The target is a DUF4287 domain-containing protein from a Chloroflexota bacterium.

Target sequence: MPTVEQGIKSQLRNIEKQYGRSMDELVTLVAKSGLTKHKEVVAMLKQRYGMTHGAAHRVSLVARDRVAPASQVPAAELAPGLQEAYKRLLETIDSMGDDIEHAQKKGYVSLRRRKQFAMLQPGARWINVGLILRQHQSRGRLEPAAKWNALFTHRVRVVVAAADVDHELEAWLRTAYDDAS

Starting binder sequence: SEEELEAKREALLAEMTPEQREEYKEDKAEYEADMRANGFEITDELRQAQIKFMARVVEIVKEEEEEDAAQ

Computed backbone of the complex, before any changes:
Amino acid sequence: MPTVEQGIKSQLRNIEKQYGRSMDELVTLVAKSGLTKHKEVVAMLKQRYGMTHGAAHRVSLVARDRVAPASQVPAAELAPGLQEAYKRLLETIDSMGDDIEHAQKKGYVSLRRRKQFAMLQPGARWINVGLILRQHQSRGRLEPAAKWNALFTHRVRVVVAAADVDHELEAWLRTAYDDAS
Amino acid sequence: SEEELEAKREALLAEMTPEQREEYKEDKAEYEADMRANGFEITDELRQAQIKFMARVVEIVKEEEEEDAAQ
């Protein structure tokens, strides 16, 4: 019985055969192009290699998935307590499912399933945890995010793992995760 | 279920521009043709996988546009 994974692998093989290049070669070409935006990568693949729209979409996402963060996260050196809190946040989030994509952005990591549900932005004095919680009212630690980052509904500031990465934050993260399915 | 898949598809189409809707139609047709050519039956699981794929594309493009506007 064929699986979704087998079907996708077959599609990738068909792309390789049609355009005469392995997926590793295509990913390398995307990386060497210097283009990071999906729309630009798709346009380049269609223009330079005559790819169909569907093939270009598939190659662009494969290349995106293979891009490792350029370095371990913080643009600024984190204090030891913040390093521990950041690690605990990632461990907590990763325990929620095996379908979470970590997408490195300018100074933060985006956390996604089908869509983005959270972000972690390390800073000198705290870690900003951005959340998409469309049904929650802001209260206490759960601050409105709009003036800080319009992509998120709420922000939680985390300083100390033991005090701040607690059941309440985990519940908010779990809700955002569940909503992004 | 067929009803759940249709609801997800309609919700996704509602988030799309007309250009994205045309891209979705082309991608779906190409995907299904590839699957059939390789002997796969177009099951609900394969349909859901294509919907998730296109939903991811829509979200990436939206996020990139919002990042550009925030600069």

All structures and binding outcomes described here are computed predictions, not measurements.

## Variant 1: N38D and E66T

In the starting binder, the initial template, N38 on helix 2 hydrogen-bonds to target S10, and E66 on helix 3 grazes target L151. Changing them to D and T is predicted to diminish binding. D38 keeps the S10 bond and adds one to target N14, while T66 makes no lasting contact. The contacts do not explain the loss.

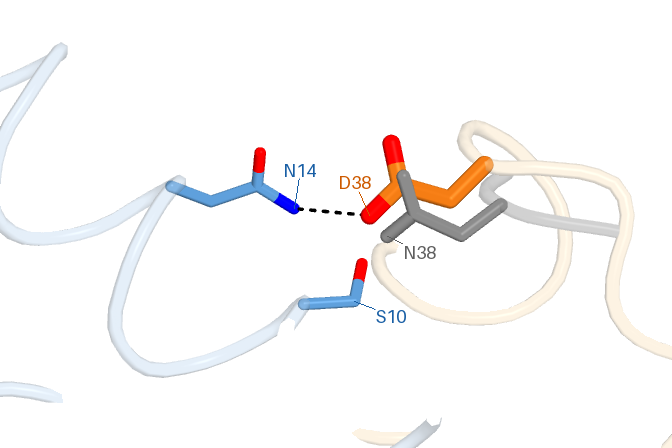
N38D beside target S10 and N14, with the old side chain in gray, the new one in orange and target residues in blue. Dashes in these pictures mark polar contacts in a single prediction; only those that persist from model to model count as bonds in the text.

## Variant 2: I60L and E67Q

Both changes fall on helix 3, where I60 packs against target H38, L61 and R64, and E67 forms a salt bridge with target K105 and a hydrogen bond with Y108. The result is a predicted loss. L60 no longer reaches L61, and neutral Q67 trades both polar links for contact with target L151. Either a poorer fit or the missing charge could be responsible.

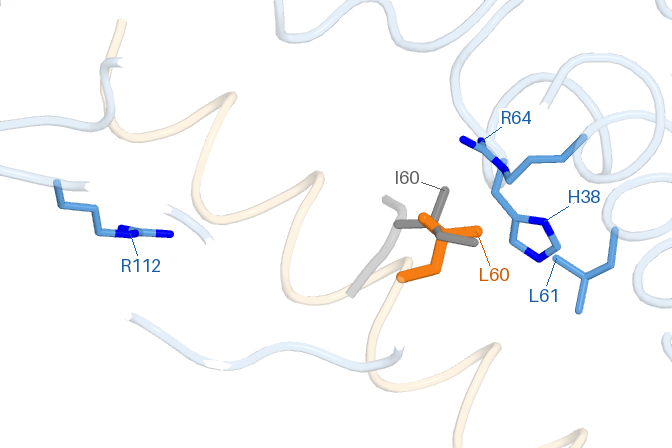
I60L with target H38, L61, R64 and R112.

## Variant 3: V57W and E67Q

Here E67Q is paired with a change at binder V57, which sits against target H38, H57 and L61. This combination is also predicted to diminish binding. W57 touches only H57, and Q67 has no stable partner. Tryptophan may be too bulky here, though losing the bridge to target K105 could account for the result too.

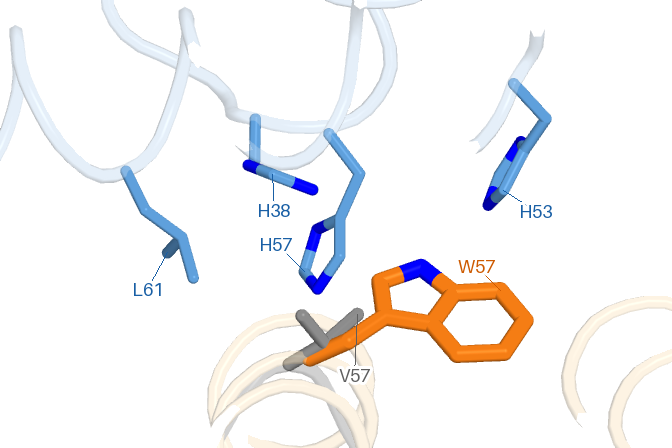
V57W with target H38, H53, H57 and L61.

## Variant 4: E23Q and E63D

Binder E23, on helix 2, packs against and hydrogen-bonds to target H53, while E63, on helix 3, pairs with target R112. Replacing them with Q and D gives a predicted loss. Q23 preserves both H53 interactions, but D63 only brushes target K105. Aspartate has the same charge as glutamate but is one carbon shorter, probably too short to reach R112.

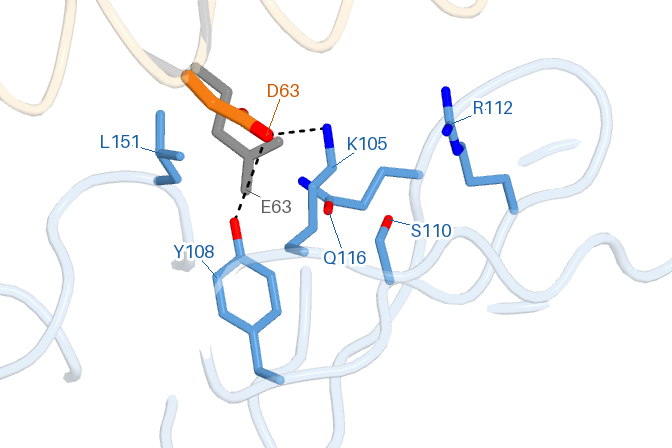
E63D with nearby target residues, including K105, Y108 and R112.

## Variant 5: R56Y and E63D

E63D now accompanies a change at R56 on helix 3, which lies against target L61 and forms salt bridges with target D65 and E101. The variant is predicted to diminish binding. Y56 retains only the L61 contact, D63 finds no steady partner, and the binder shifts on the target. The broken charge pairs likely helped hold the helix in position.

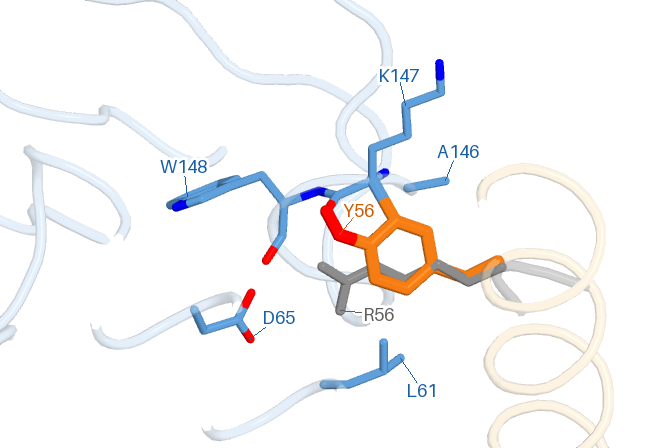
R56Y near target L61 and D65, with the old binder superimposed on the new pose.

## Variant 6: D34N and V61E

Binder D34, on helix 2, lightly touches target Q11 and N14, and V61, on helix 3, just reaches target H38. The two changes bring a predicted gain, and this variant becomes the template. N34 stays in light contact, whereas E61 packs against target H38 and K39. A longer, acidic side chain plausibly suits this lysine-bearing patch, although removing the charge at 34 may also contribute.

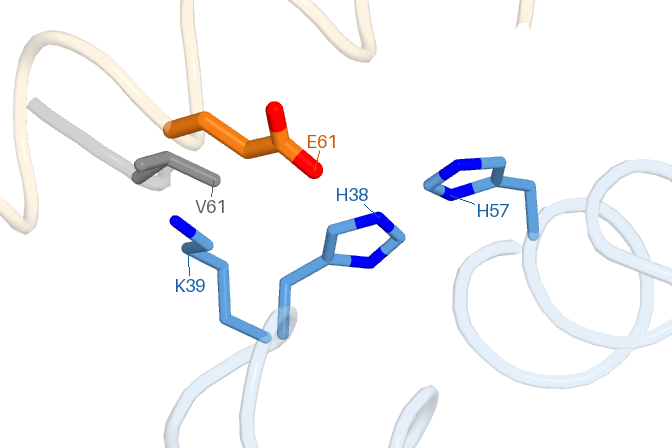
V61E with target H38, K39 and H57.

## Variant 7: A7R and Y31W

A7, on binder helix 1, has no persistent target contact, and Y31, on helix 2, rests against target R58. Introducing R and W is predicted to boost binding, so both are carried into the template.

R7 stays clear of the target. W31 keeps R58 and extends over target G7, I8 and Q11, while binder D27 gains a salt bridge to R58. Glycine's lack of a side chain leaves room for a broad ring, making W31 the likelier source of the gain, though it is not tested alone.

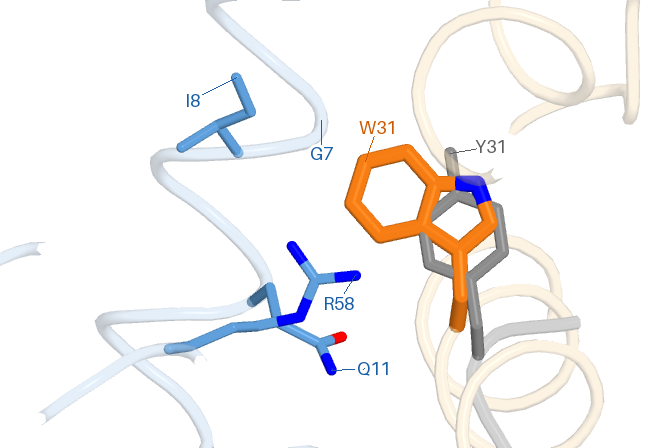
Y31W with target G7, I8, Q11 and R58.

## Variant 8: E41Y and I60K

Binder E41, in the loop between helices 2 and 3, skims target P2, and I60 packs against target H38 and R64. A large predicted loss follows the changes to Y and K. Y41 remains peripheral. K60 keeps isoleucine's neighbors but brings a positive charge close to R64, so repulsion is the likely cause.

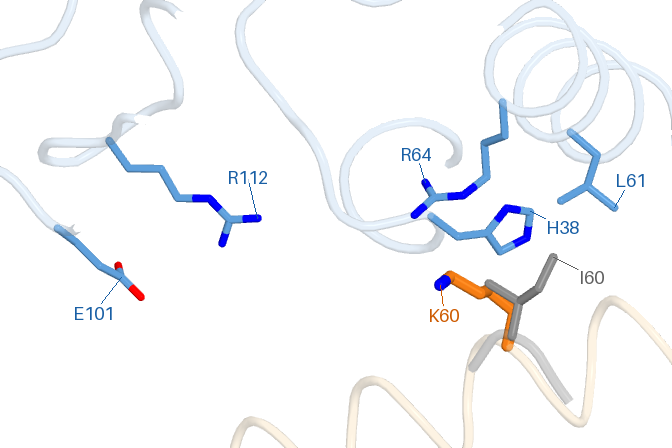
I60K with target H38, L61, R64, E101 and R112.

## Variant 9: E23P and D27H

On helix 2 of the template, E23 touches target H53 and hydrogen-bonds to H57, while D27 lies against target G54 and pairs with R58. Substituting P and H is predicted to diminish binding. P23 contacts both histidines without a hydrogen bond, and H27 keeps G54 but loses the salt bridge. These lost polar links may matter, and proline may also strain the helix.

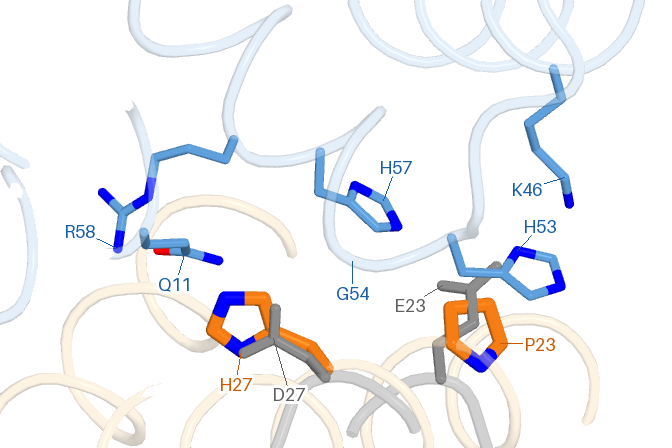
E23P and D27H near target H53, G54, H57 and R58.

## Variant 10: L46E and E66Y

On binder helix 3, L46 brushes target P2, T3 and V4, and E66 rests on target L151. Changing them to E and Y yields a predicted loss. E46 packs against V4, and Y66 covers target A150 as well as L151. Placing a charge against valine may cost more than the added contact returns. Binder D27 also loses its bridge to target R58.

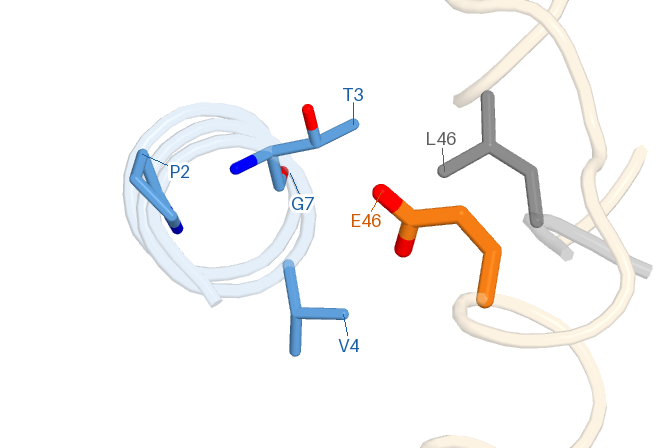
L46E with target P2, T3, V4 and G7.

## Variant 11: R56E and V57L

Binder R56 bridges to target D65 and E101, and its neighbor V57 now touches only target H57. This pair of changes is predicted to diminish binding sharply. L57 adds contact with target H38, but E56 forfeits both salt bridges and sits close to the like-charged D65. The charge reversal probably dominates.

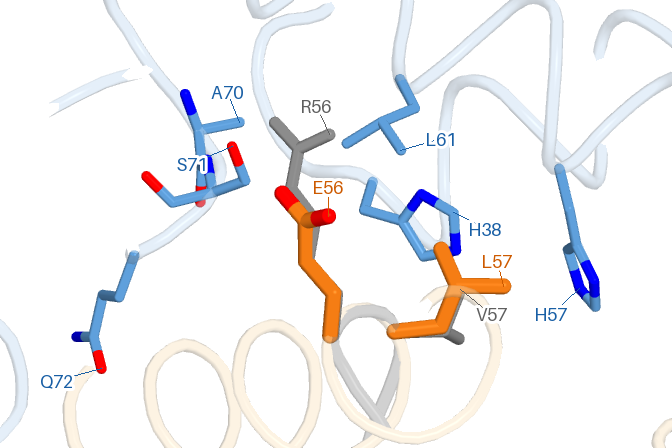
R56E and V57L near target H38, H57 and L61, with the old binder superimposed on the new pose.

## Variant 12: N38A and V57I

Binder N38 hydrogen-bonds to target S10, and V57 contacts target H57. With A and I in their places there is a predicted gain, and the variant becomes the template.

A38 only grazes S10, so that hydrogen bond appears dispensable, as does the bridge from binder D27 to target R58, which also disappears. I57 spans target H38 and H57. Its extra carbon may fill the space between them, and alanine may stabilize helix 2, but the two effects cannot be separated.

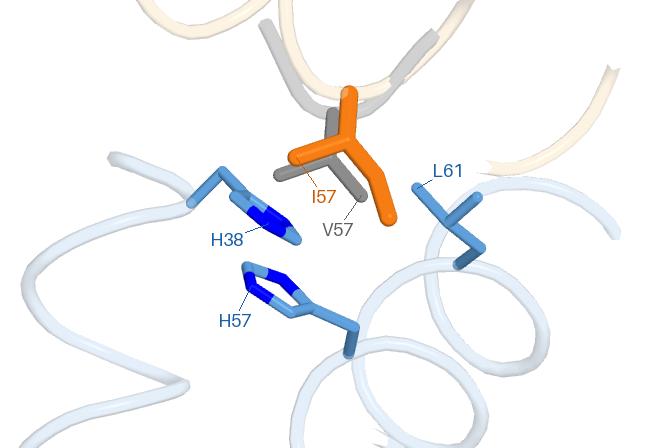
V57I with target H38, H57 and L61.

## Variant 13: E64T and E67W

Binder E64, on helix 3, packs against target K37 and H38 and hydrogen-bonds to the backbone of H38 and K39. Binder E67 engages target K105, Y108 and L151. Replacing them with T and W is predicted to diminish binding.

T64 makes only a backbone hydrogen bond to K37. W67 finds a broad new surface, including target T36, H38, V41 and R64, but the binder shifts and loses salt bridges to target K39, E101, K105 and R112. The new packing apparently cannot make up for the disrupted polar network.

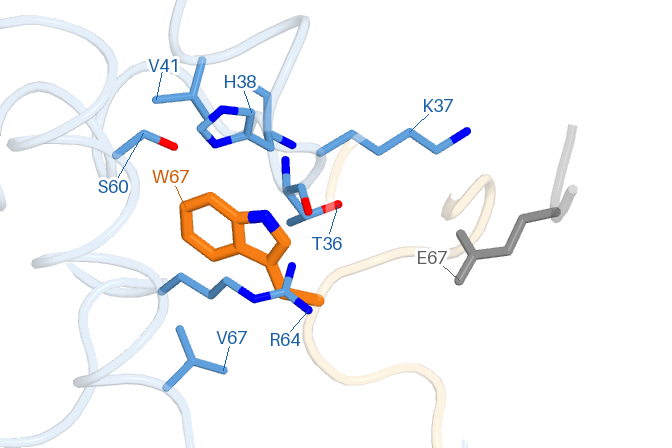
E67W near target T36, K37, H38, V41 and R64, with the old binder superimposed on the new pose.

## Variant 14: E30K and E59M

Binder E30, on helix 2, packs against and hydrogen-bonds to target T52, while E59, on helix 3, pairs with target R114. The changes to K and M produce a large predicted loss. K30 scarcely reaches T52, and M59 has no consistent contact. Both polar links vanish, and the binder becomes less negative against a largely basic surface, which may add to the cost.

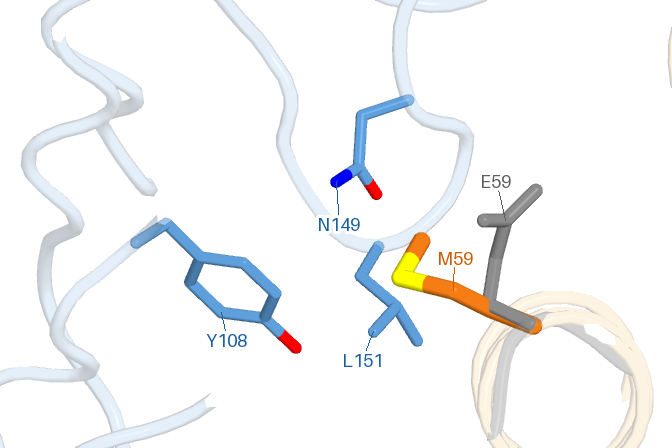
E59M near target Y108, N149 and L151, with the old binder superimposed on the new pose.

## Variant 15: F53Q and E64M

Binder F53, on helix 3, lies across target H57, R58 and L61, and binder E64 grips the target's K37 to K39 stretch. Changing them to Q and M is predicted to diminish binding greatly. Q53 hydrogen-bonds to R58 and touches L61 but loses H57, while M64 keeps only K37. Removing an aromatic anchor and the hydrogen bonds to the target backbone together likely explains the size of the loss.

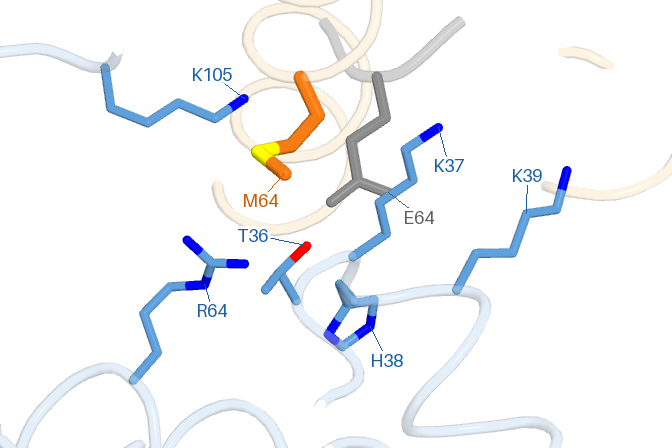
E64M with nearby target residues, including K37, H38, K39 and R64.

## The final design

The best design overall is variant 12, which carries A7R, Y31W, D34N, N38A, V57I and V61E. It shows a large predicted gain over the starting binder, and its interface is modelled with confidence.

Final binder sequence: SEEELERKREALLAEMTPEQREEYKEDKAEWEANMRAAGFEITDELRQAQIKFMARIVEIEKEEEEEDAAQ

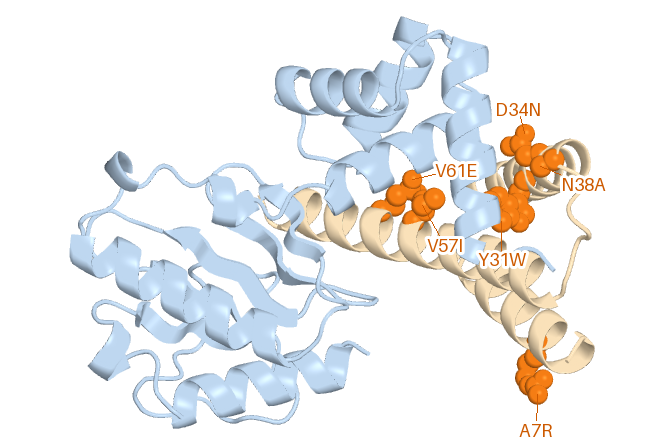
The final complex, with the target in pale blue, the binder in pale orange and side chains that differ from the start as orange spheres.

## What the target wants from a binder

Because changes come in pairs, the preferences at single positions are inferences. The predictions favor a nonpolar core on the binder: a broad ring at 31 over target G7, I8 and Q11, phenylalanine at 53 against target H57, R58 and L61, and isoleucines at 57 and 60 beside target H38.

Around that core, they favor matched charges with enough reach. Binder R56 meets target D65 and E101, and glutamates at 59, 63 and 67 meet target R114, R112 and K105. Binder E61 and E64 suit the target's K37 to K39 stretch, and E30 bonds to target T52. Neutral asparagine at 34 and alanine at 38 are compatible with the predicted gains.

The predictions disfavor placing like charges together, as with binder K60 or E56, and shortening or neutralizing the salt-bridging residues. They also argue against trading polar links for bulk: tryptophan at 67 touches much more of the target, yet its variant is predicted to bind less well.